Mutations in an antibody Fv modelled against a bacterial H(+)-transporting two-sector ATPase

The target is a bacterial H(+)-transporting two-sector ATPase, or a portion of it, with the sequence: MKLSEEDKLVVARARKIQRFLSQPFFVAEVFTGSPGKYVSLKDTIRGFKGIMEGEYDHLPEQAFYMVGSIEEAVEKAKKTLTP

The starting Fv, numbered sequentially along each chain, is: VH: QVQLQQSDAELVKPGASVKISCKASGYNFMIYQMHWVKQKPEQGLEWIGYIMPSTGSTKYNEKFKGKATLTADKSSSTAYMQLNSLTSEDSAVYFCKMRLRHYWGQGTTLTVSS VL: DIVMTQSQKFMSTSLGNRVSVTCKASQNIIKYVAWFQQKPGQSPKTLIYSASTRQSGVPDRFTGSGSGTDFTLTINNVQSEDLAEYFCQQDLTLPWTFGGGTKLEIK

Folding the sequences together gives this model.
């Protein structure tokens, strides 16, 4: 089954949400080698809502890995995509 | 394919309110933000805000909070912008705009005149 | 807010020439700039988005370049129908902000 352009967009948002919400706890750093992230509930809700509503459709999925706030995702995109 | 058809030009008196419409076709209205932009002669373009039709959620430029109210009618695929307490500073051309595909409506000219 | 500056308000050229319209962002916007053409009495028409991606139906004589803070719209082989005002816009973050525009005149 081929995904429509609209379905691809919804899947892309879902993957970004998955990355944004799937942050390791402090303890998980020992198991994964990745630093744990402390994230406030307010920052999490704000970021989730923004992604769901398409505010960050232009950013690549990689920007949403291992960030605490949505503003960190934007800054990470600047560092990783700017030559 | 994508079309954003806006309502006709308006001539209104100061202090009144106006509601400008933007009917969308050619795509899934529910999953894309609808943005609104103001253009005054010789002053350029200003972003007003957006609405997400699926949720009704809005975000506004601080300059337009209290001036503009954005709504959407899911059944008709139409976005609306209401402008309140009109003054001559509100005279402008107003556009709806779809972000991801960069399509513009044709514009609605608002003239606020005594 | 990110300020978008188009330092030249007016440019004049002849048919067939090349012109470049510049736009500078007050902070790094990566590649998230769009360029619009607006003819008198008409709505804006998107020419370029993501700095260099041409919108469908736009002639290949329109090209965009740049990254970070400095961006350029280049019009090759200028035609009479290119008489218009050209705007840049950043769409990295809200609020969207727009350049002041550059009016292109053709002698």
């Amino acid at each position: 089954m081929k995904l429509s352009e609209e379905d691809k967009l919804v899947v892309a948002r879902a993957r970004k949400i998955q990355r944004f919400l799937s942050q390791p706890f402090f303890v998980a750093e020992v198991f994964t080698g990745s630093p744990g992230k402390y994230v406030s509930l307010k920052d999490t809700i704000r970021g989730f809502k923004g992604i769901m509503e398409g505010e960050y459709d232009h950013l690549p999925e990689q920007a949403f890995y291992m960030v605490g706030s949505i503003e960190e995702a934007v800054e990470k995109a600047k560092k990783t995509l700017t030559p | 394919q994508v079309q954003l058809q806006q309502s006709d030009a308006e001539l209104v008196k100061p202090g009144a309110s106006v509601k400008i419409s933007c009917k969308a076709s050619g795509y899934n209205f529910m999953i894309y933000q609808m943005h609104w932009v103001k253009q005054k002669p010789e002053q350029g373009l200003e972003w007003i805000g957006y609405i997400m039709p699926s949720t009704g959620s809005t975000k506004y430029n601080e300059k337009f909070k209290g001036k503009a109210t954005l709504t959407a009618d899911k059944s008709s695929s139409t976005a609306y912008m209401q402008l309140n307490s009109l003054t001559s500073e509100d005279s402008a051309v107003y556009f709806c705009k779809m972000r991801l595909r960069h399509y513009w409506g044709q514009g609605t000219t608002l003239t606020v005149s005594s | 807010d990110i300020v978008m500056t188009q330092s030249q308000k007016f440019m004049s050229t002849s048919l067939g020439n090349r012109v470049s319209v510049t736009c500078k962002a007050s902070q790094n916007i990566i590649k998230y700039v769009a360029w619009f053409q607006q003819k008198p009495g008409q709505s804006p028409k998107t020419l370029i988005y993501s700095a260099s991606t041409r919108q469908s139906g736009v002639p290949d004589r329109f090209t965009g370049s740049g990254s970070g803070t400095d961006f350029t719209l280049t019009i090759n082989n200028v035609q009479s129908e290119d008489l218009a005002e050209y705007f840049c816009q950043q769409d990295l973050t809200l609020p969207w902000t727009f350049g002041g525009g550059t009016k292109l005149e053709i002698k």

All structures and effects on binding are computed rather than measured.

In round 1, light-chain p.Tyr32Phe keeps predicted binding steady. The CDR-L1 ring still rests against target His58 and Leu59, but without a hydroxyl it loses its hydrogen bond to the His58 backbone. That bond appears dispensable in this setting. The starting design remains the incumbent.

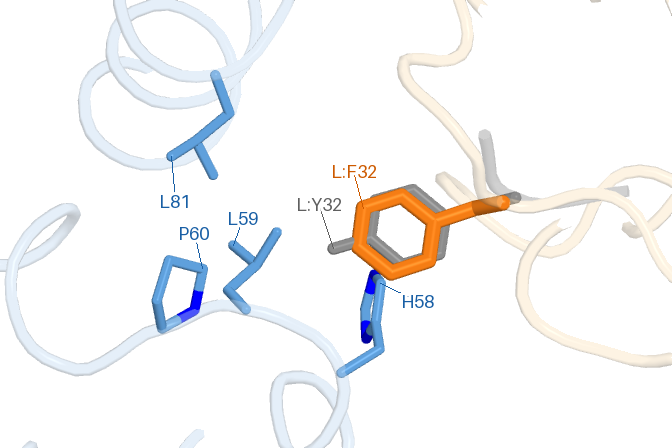
Light-chain p.Tyr32Phe near target His58, Leu59, Pro60 and Leu81, with the old side chain gray, the new one orange and target residues blue. These views use one predicted model apiece and draw its polar contacts as dashes; the text goes by what most predictions agree on, which may be fewer bonds.

In round 2, the light-chain p.Thr93Leu variant's predicted affinity is higher than the incumbent's. Threonine at this CDR-L3 position only grazes target Val74, whereas leucine packs against it. The longer nonpolar side chain probably covers this helical valine better, outweighing a lost hydrogen bond between heavy-chain Thr55 and target Glu53. The variant becomes the incumbent.

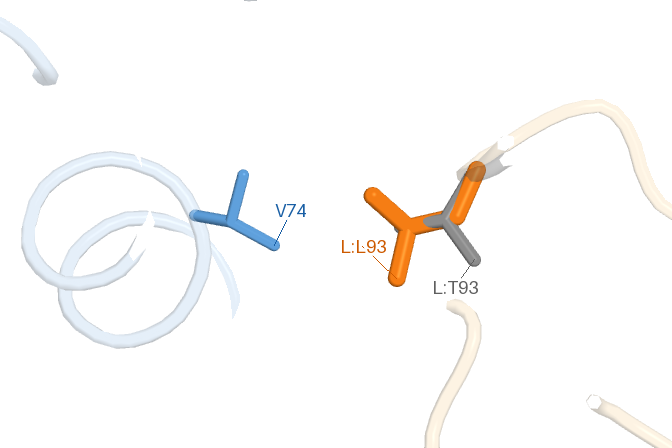
Light-chain p.Thr93Leu beside target Val74.

With heavy-chain p.Tyr50His + p.Arg99Asn in round 3, modelled engagement with the target fades. Tyr50 in CDR-H2 hydrogen-bonds to target Glu53, and Arg99 in CDR-H3 to target His58 and the Glu55 backbone. The shorter replacements merely brush this acidic loop, and light-chain Leu94 also loses its packing on Glu55. Reduced reach and the lost positive charge are plausible causes, though neither mutation is isolated. Both are discarded.

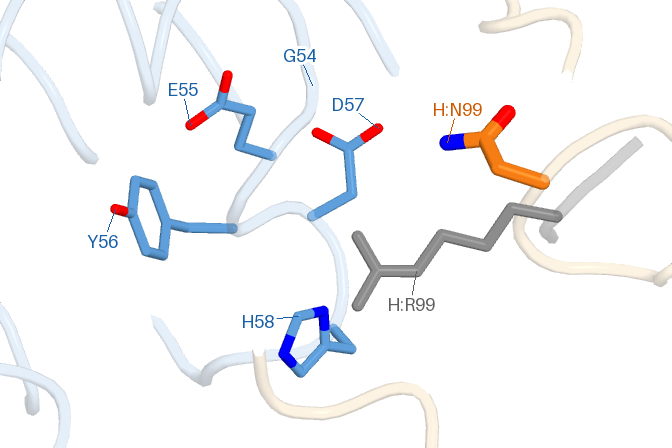
Heavy-chain p.Arg99Asn beside the target segment from Gly54 to His58.

Carrying heavy-chain p.Gln33Pro + light-chain p.Ile30Leu in round 4, the binder is essentially unchanged in predicted binding. Proline cannot donate the hydrogen bond that CDR-H1 Gln33 makes to the target Glu53 backbone, while leucine preserves the CDR-L1 packing on target Ala77, Lys78 and Leu81. Neighbouring contacts rearrange, and gains such as a bond from heavy-chain Tyr50 to target Glu55 may offset the losses. The incumbent stays.

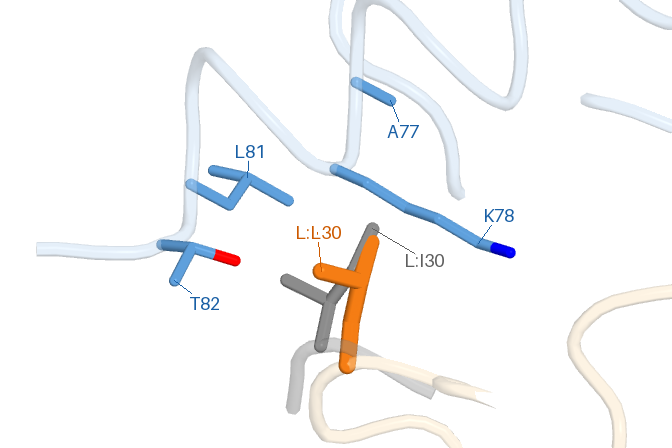
Light-chain p.Ile30Leu among target Ala77, Lys78, Leu81 and Thr82.

In round 5, heavy-chain p.Tyr32His leaves computed binding about level. The CDR-H1 tyrosine lies against target Glu6 and Leu9, whereas the smaller histidine makes only marginal contact with Leu9. Heavy-chain Ile31 now packs on that leucine and may compensate. The mutation is not retained.

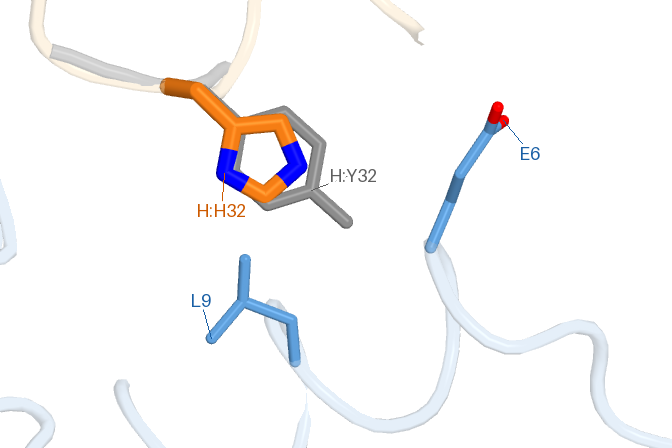
Heavy-chain p.Tyr32His near target Glu6 and Leu9.

In round 6, the predicted affinity of the heavy-chain p.Tyr32Ala + light-chain p.Leu92Ile variant is far below the incumbent's. Alanine gives up the ring's contact with target Glu6 and Leu9. In CDR-L3, isoleucine keeps the backbone hydrogen bond to target His58 but no longer packs on target Val74, perhaps because it branches closer to the main chain. Either loss of packing could be responsible, and the pair is rejected.

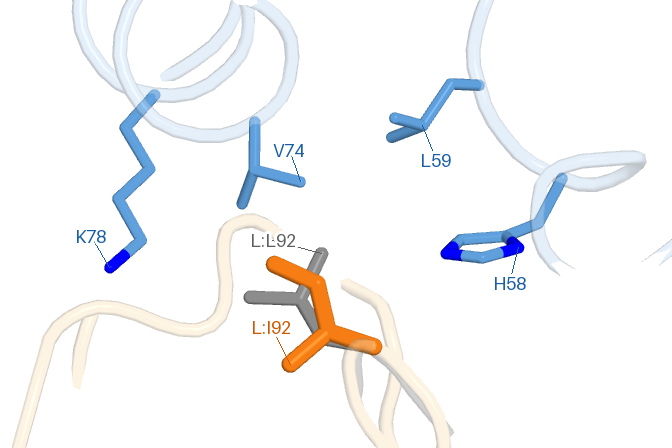
Light-chain p.Leu92Ile with target His58, Leu59, Val74 and Lys78.

With light-chain p.Ile30Tyr in round 7, modelled engagement falls sharply. Isoleucine fits against target Ala77, Lys78 and Leu81, but the tyrosine variant cannot be placed reliably on the target, so its contacts are unknown. Given that leucine is tolerated in round 4, this helical surface may suit a compact aliphatic group better than a bulky ring. Ile30 stays.

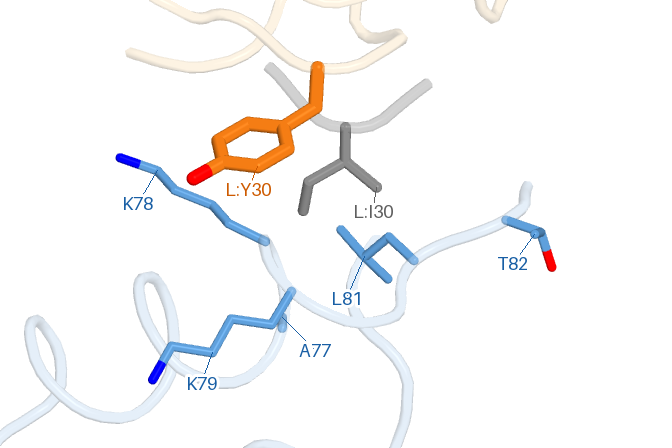
Light-chain p.Ile30Tyr near target Ala77, Lys78, Lys79, Leu81 and Thr82.

Carrying light-chain p.Leu92Pro + p.Leu93Thr in round 8, the binder is severely impaired in predicted binding. Both leucines pack on target Val74, and neither replacement does. Proline rests on target His58 but, lacking an amide hydrogen, loses the backbone bond to it, while threonine undoes round 2. Contacts also shift elsewhere, with light-chain Gln27 releasing target Lys78. The damage cannot be assigned to proline alone, and both leucines are kept.

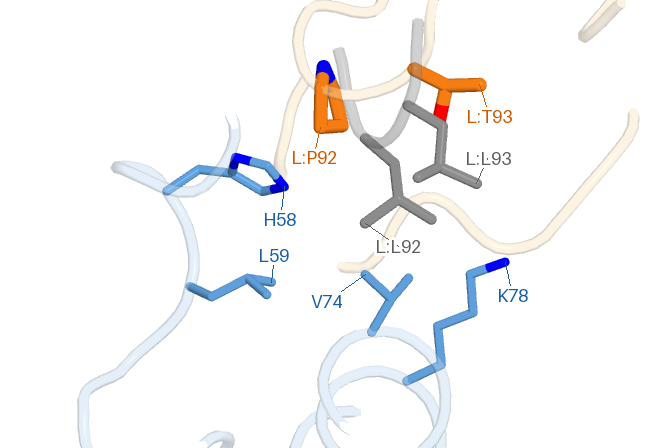
Light-chain p.Leu92Pro + p.Leu93Thr with target His58, Leu59, Val74 and Lys78.

In round 9, heavy-chain p.Leu100Lys + light-chain p.Asp91Ser holds predicted binding steady. In CDR-H3, leucine skims target Leu9 and Asp57, and lysine skims target Glu5 without forming a salt bridge. Light-chain residue 91 stays at the fringe of target His58 in either form. Exchanging such faint contacts seems to matter little, and the incumbent stands.

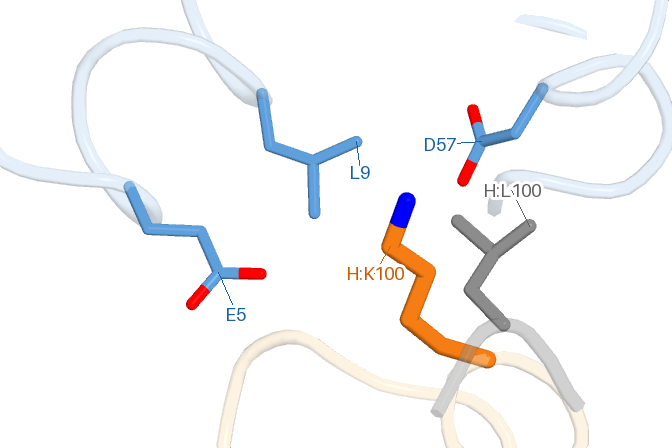
Heavy-chain p.Leu100Lys near target Glu5, Leu9 and Asp57.

In round 10, the heavy-chain p.Tyr27Trp + light-chain p.Ile30Arg variant's computed affinity is much lower than the incumbent's. No dependable model of the complex emerges. Tyr27 in CDR-H1 has little contact with target Glu6 to lose, whereas arginine would replace the packed Ile30 with a long cation beside target Lys78. That mismatch would agree with round 7, but the tryptophan may also contribute. Neither is adopted.

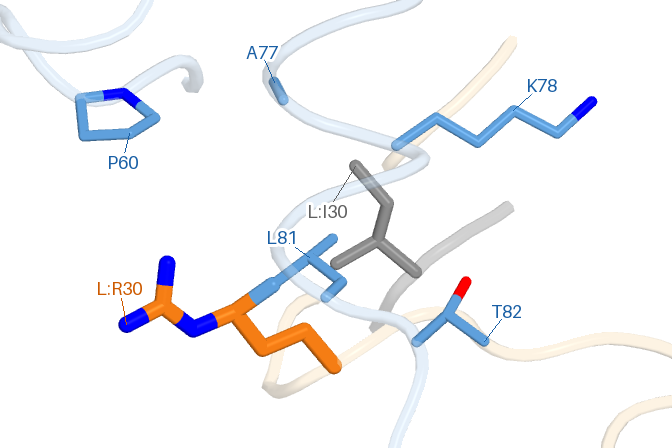
Light-chain p.Ile30Arg near target Pro60, Ala77, Lys78, Leu81 and Thr82.

With light-chain p.Ile30Leu + p.Tyr32Phe in round 11, engagement is expected to weaken. Leucine retains target Lys78 and Leu81 but loses Ala77, and phenylalanine stays on target His58 but loses both the hydrogen bond and the packing on Leu59. Each mutation appears in an earlier neutral round, in a different background. Together they may loosen CDR-L1 more than it can absorb, and the incumbent is unchanged.

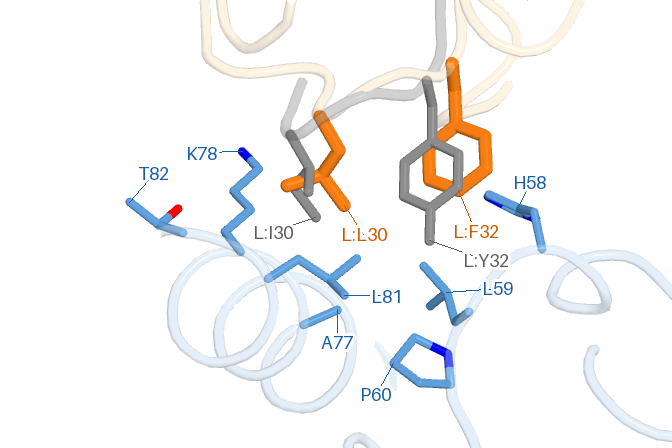
Light-chain p.Ile30Leu + p.Tyr32Phe with target His58 to Pro60, Ala77, Lys78, Leu81 and Thr82.

Carrying light-chain p.Asn28Lys in round 12, the binder is impaired in modelled binding. The CDR-L1 asparagine packs on target Lys78 and Thr82 and hydrogen-bonds to the latter, while lysine hardly reaches either. The lost bond and repulsion from Lys78 probably outweigh small gains elsewhere. Asn28 is kept.

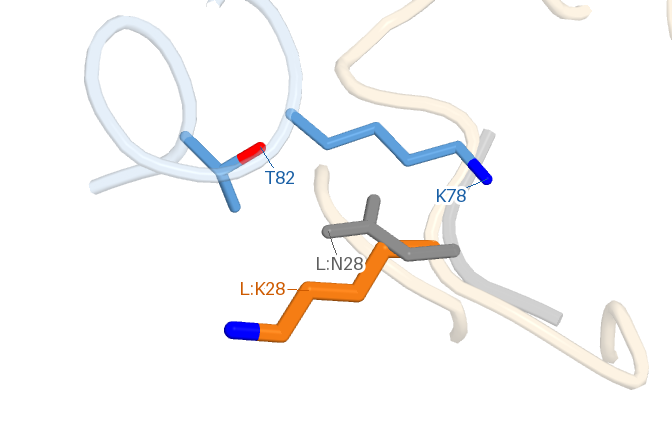
Light-chain p.Asn28Lys beside target Lys78 and Thr82.

In round 13, heavy-chain p.Met52Phe + p.Leu100Asn raises predicted binding. Phenylalanine in CDR-H2 packs on target Glu53 as methionine does, but with a broader, more rigid face. Asparagine turns a glancing contact with target Asp57 into a hydrogen bond, its amide suiting the acidic partner. Nearby, heavy-chain Tyr50 switches from target Glu53 to Glu55, Thr55 regains Glu53, and Arg99 loses its bond to His58. Credit cannot be divided between the mutations, and both enter the incumbent.

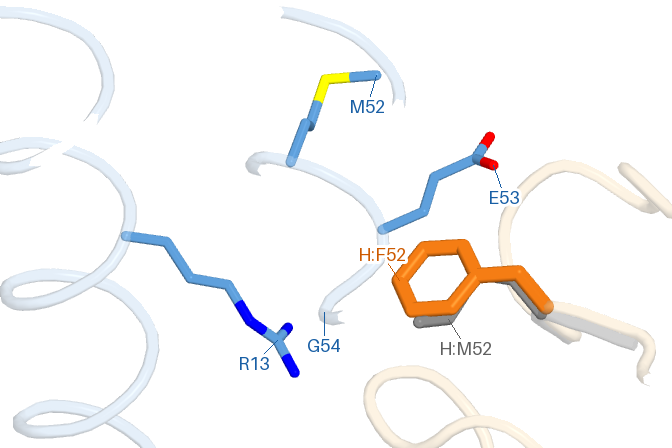
Heavy-chain p.Met52Phe near target Arg13, Met52, Glu53 and Gly54.

In round 14, the heavy-chain p.Gln33Asn + light-chain p.Lys31Ile variant's predicted affinity exceeds the incumbent's. The shorter amide preserves the hydrogen bond to the target Glu53 backbone, and heavy-chain Tyr50 returns to Glu53 as Thr55 lets go. In CDR-L1, lysine has no stable partner, whereas isoleucine packs on target Pro83. This nonpolar pairing is a plausible source of the gain, although it is not tested separately. Both mutations are carried forward.

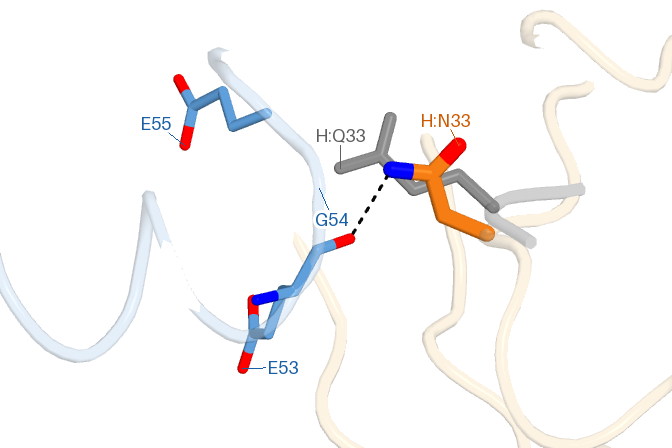
Heavy-chain p.Gln33Asn beside target Glu53, Gly54 and Glu55.

With heavy-chain p.Lys59Thr + light-chain p.Leu92Pro in round 15, modelled engagement drops steeply. The variant's position on the target is too uncertain to read contacts from. Threonine cannot reproduce the salt bridge from CDR-H2 Lys59 to target Glu55, and proline would be expected to forfeit the His58 backbone bond and Val74 packing, as in round 8. Either could explain the result, and the pair is discarded.

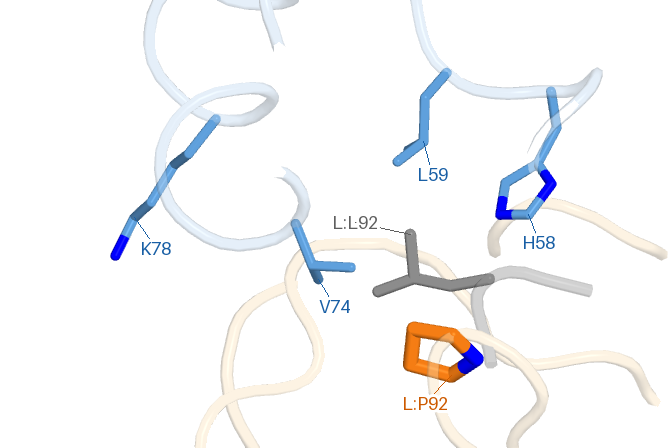
Light-chain p.Leu92Pro with target His58, Leu59, Val74 and Lys78.

The best design is therefore the round 14 variant, combining heavy-chain p.Gln33Asn + p.Met52Phe + p.Leu100Asn with light-chain p.Lys31Ile + p.Thr93Leu. It is predicted to bind far better than the starting Fv, with a confidently modelled interface. Its sequence is: VH: QVQLQQSDAELVKPGASVKISCKASGYNFMIYNMHWVKQKPEQGLEWIGYIFPSTGSTKYNEKFKGKATLTADKSSSTAYMQLNSLTSEDSAVYFCKMRNRHYWGQGTTLTVSS VL: DIVMTQSQKFMSTSLGNRVSVTCKASQNIIIYVAWFQQKPGQSPKTLIYSASTRQSGVPDRFTGSGSGTDFTLTINNVQSEDLAEYFCQQDLLLPWTFGGGTKLEIK

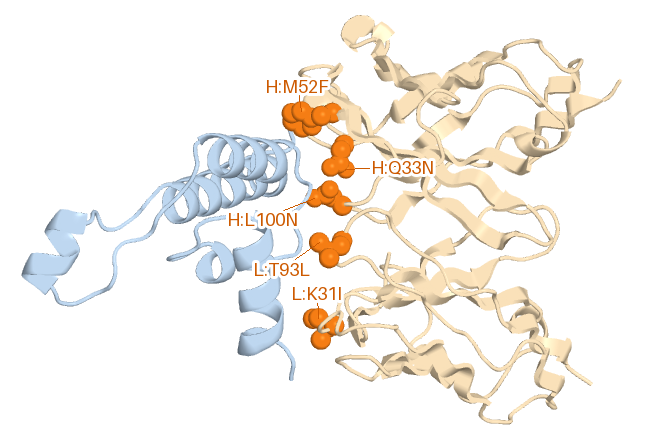
The final complex, with the target pale blue, the binder pale orange and side chains that differ from the start as orange spheres.

Against this target, the predictions favor hydrogen-bond donors and positive charge facing the acidic loop from Glu53 to His58. Heavy-chain Asn33, Tyr50, Ser57, Lys59, Arg99 and Asn100 supply these, with Phe52 packing on target Glu53. At the target's N-terminal helix, heavy-chain Asn28 and Ile31 meet Glu6, Tyr32 covers Leu9, and Arg101 forms a salt bridge with Glu5.

Along the target's C-terminal helix and tail, the predictions favor medium-sized aliphatic side chains on the light chain: Leu92 and Leu93 on Val74, Ile30 on Ala77, Lys78 and Leu81, and Ile31 on Pro83. Light-chain Asn28 provides a small amide for target Thr82, and light-chain Tyr32 an aromatic ring for His58 and Leu59. The models argue against tyrosine at light-chain position 30, lysine at 28, and combining conservative changes at 30 and 32. On evidence from paired mutations only, they also disfavor arginine at light-chain position 30, replacing light-chain Leu92, reducing heavy-chain Tyr32 to alanine, and shortening heavy-chain Tyr50, Lys59 or Arg99.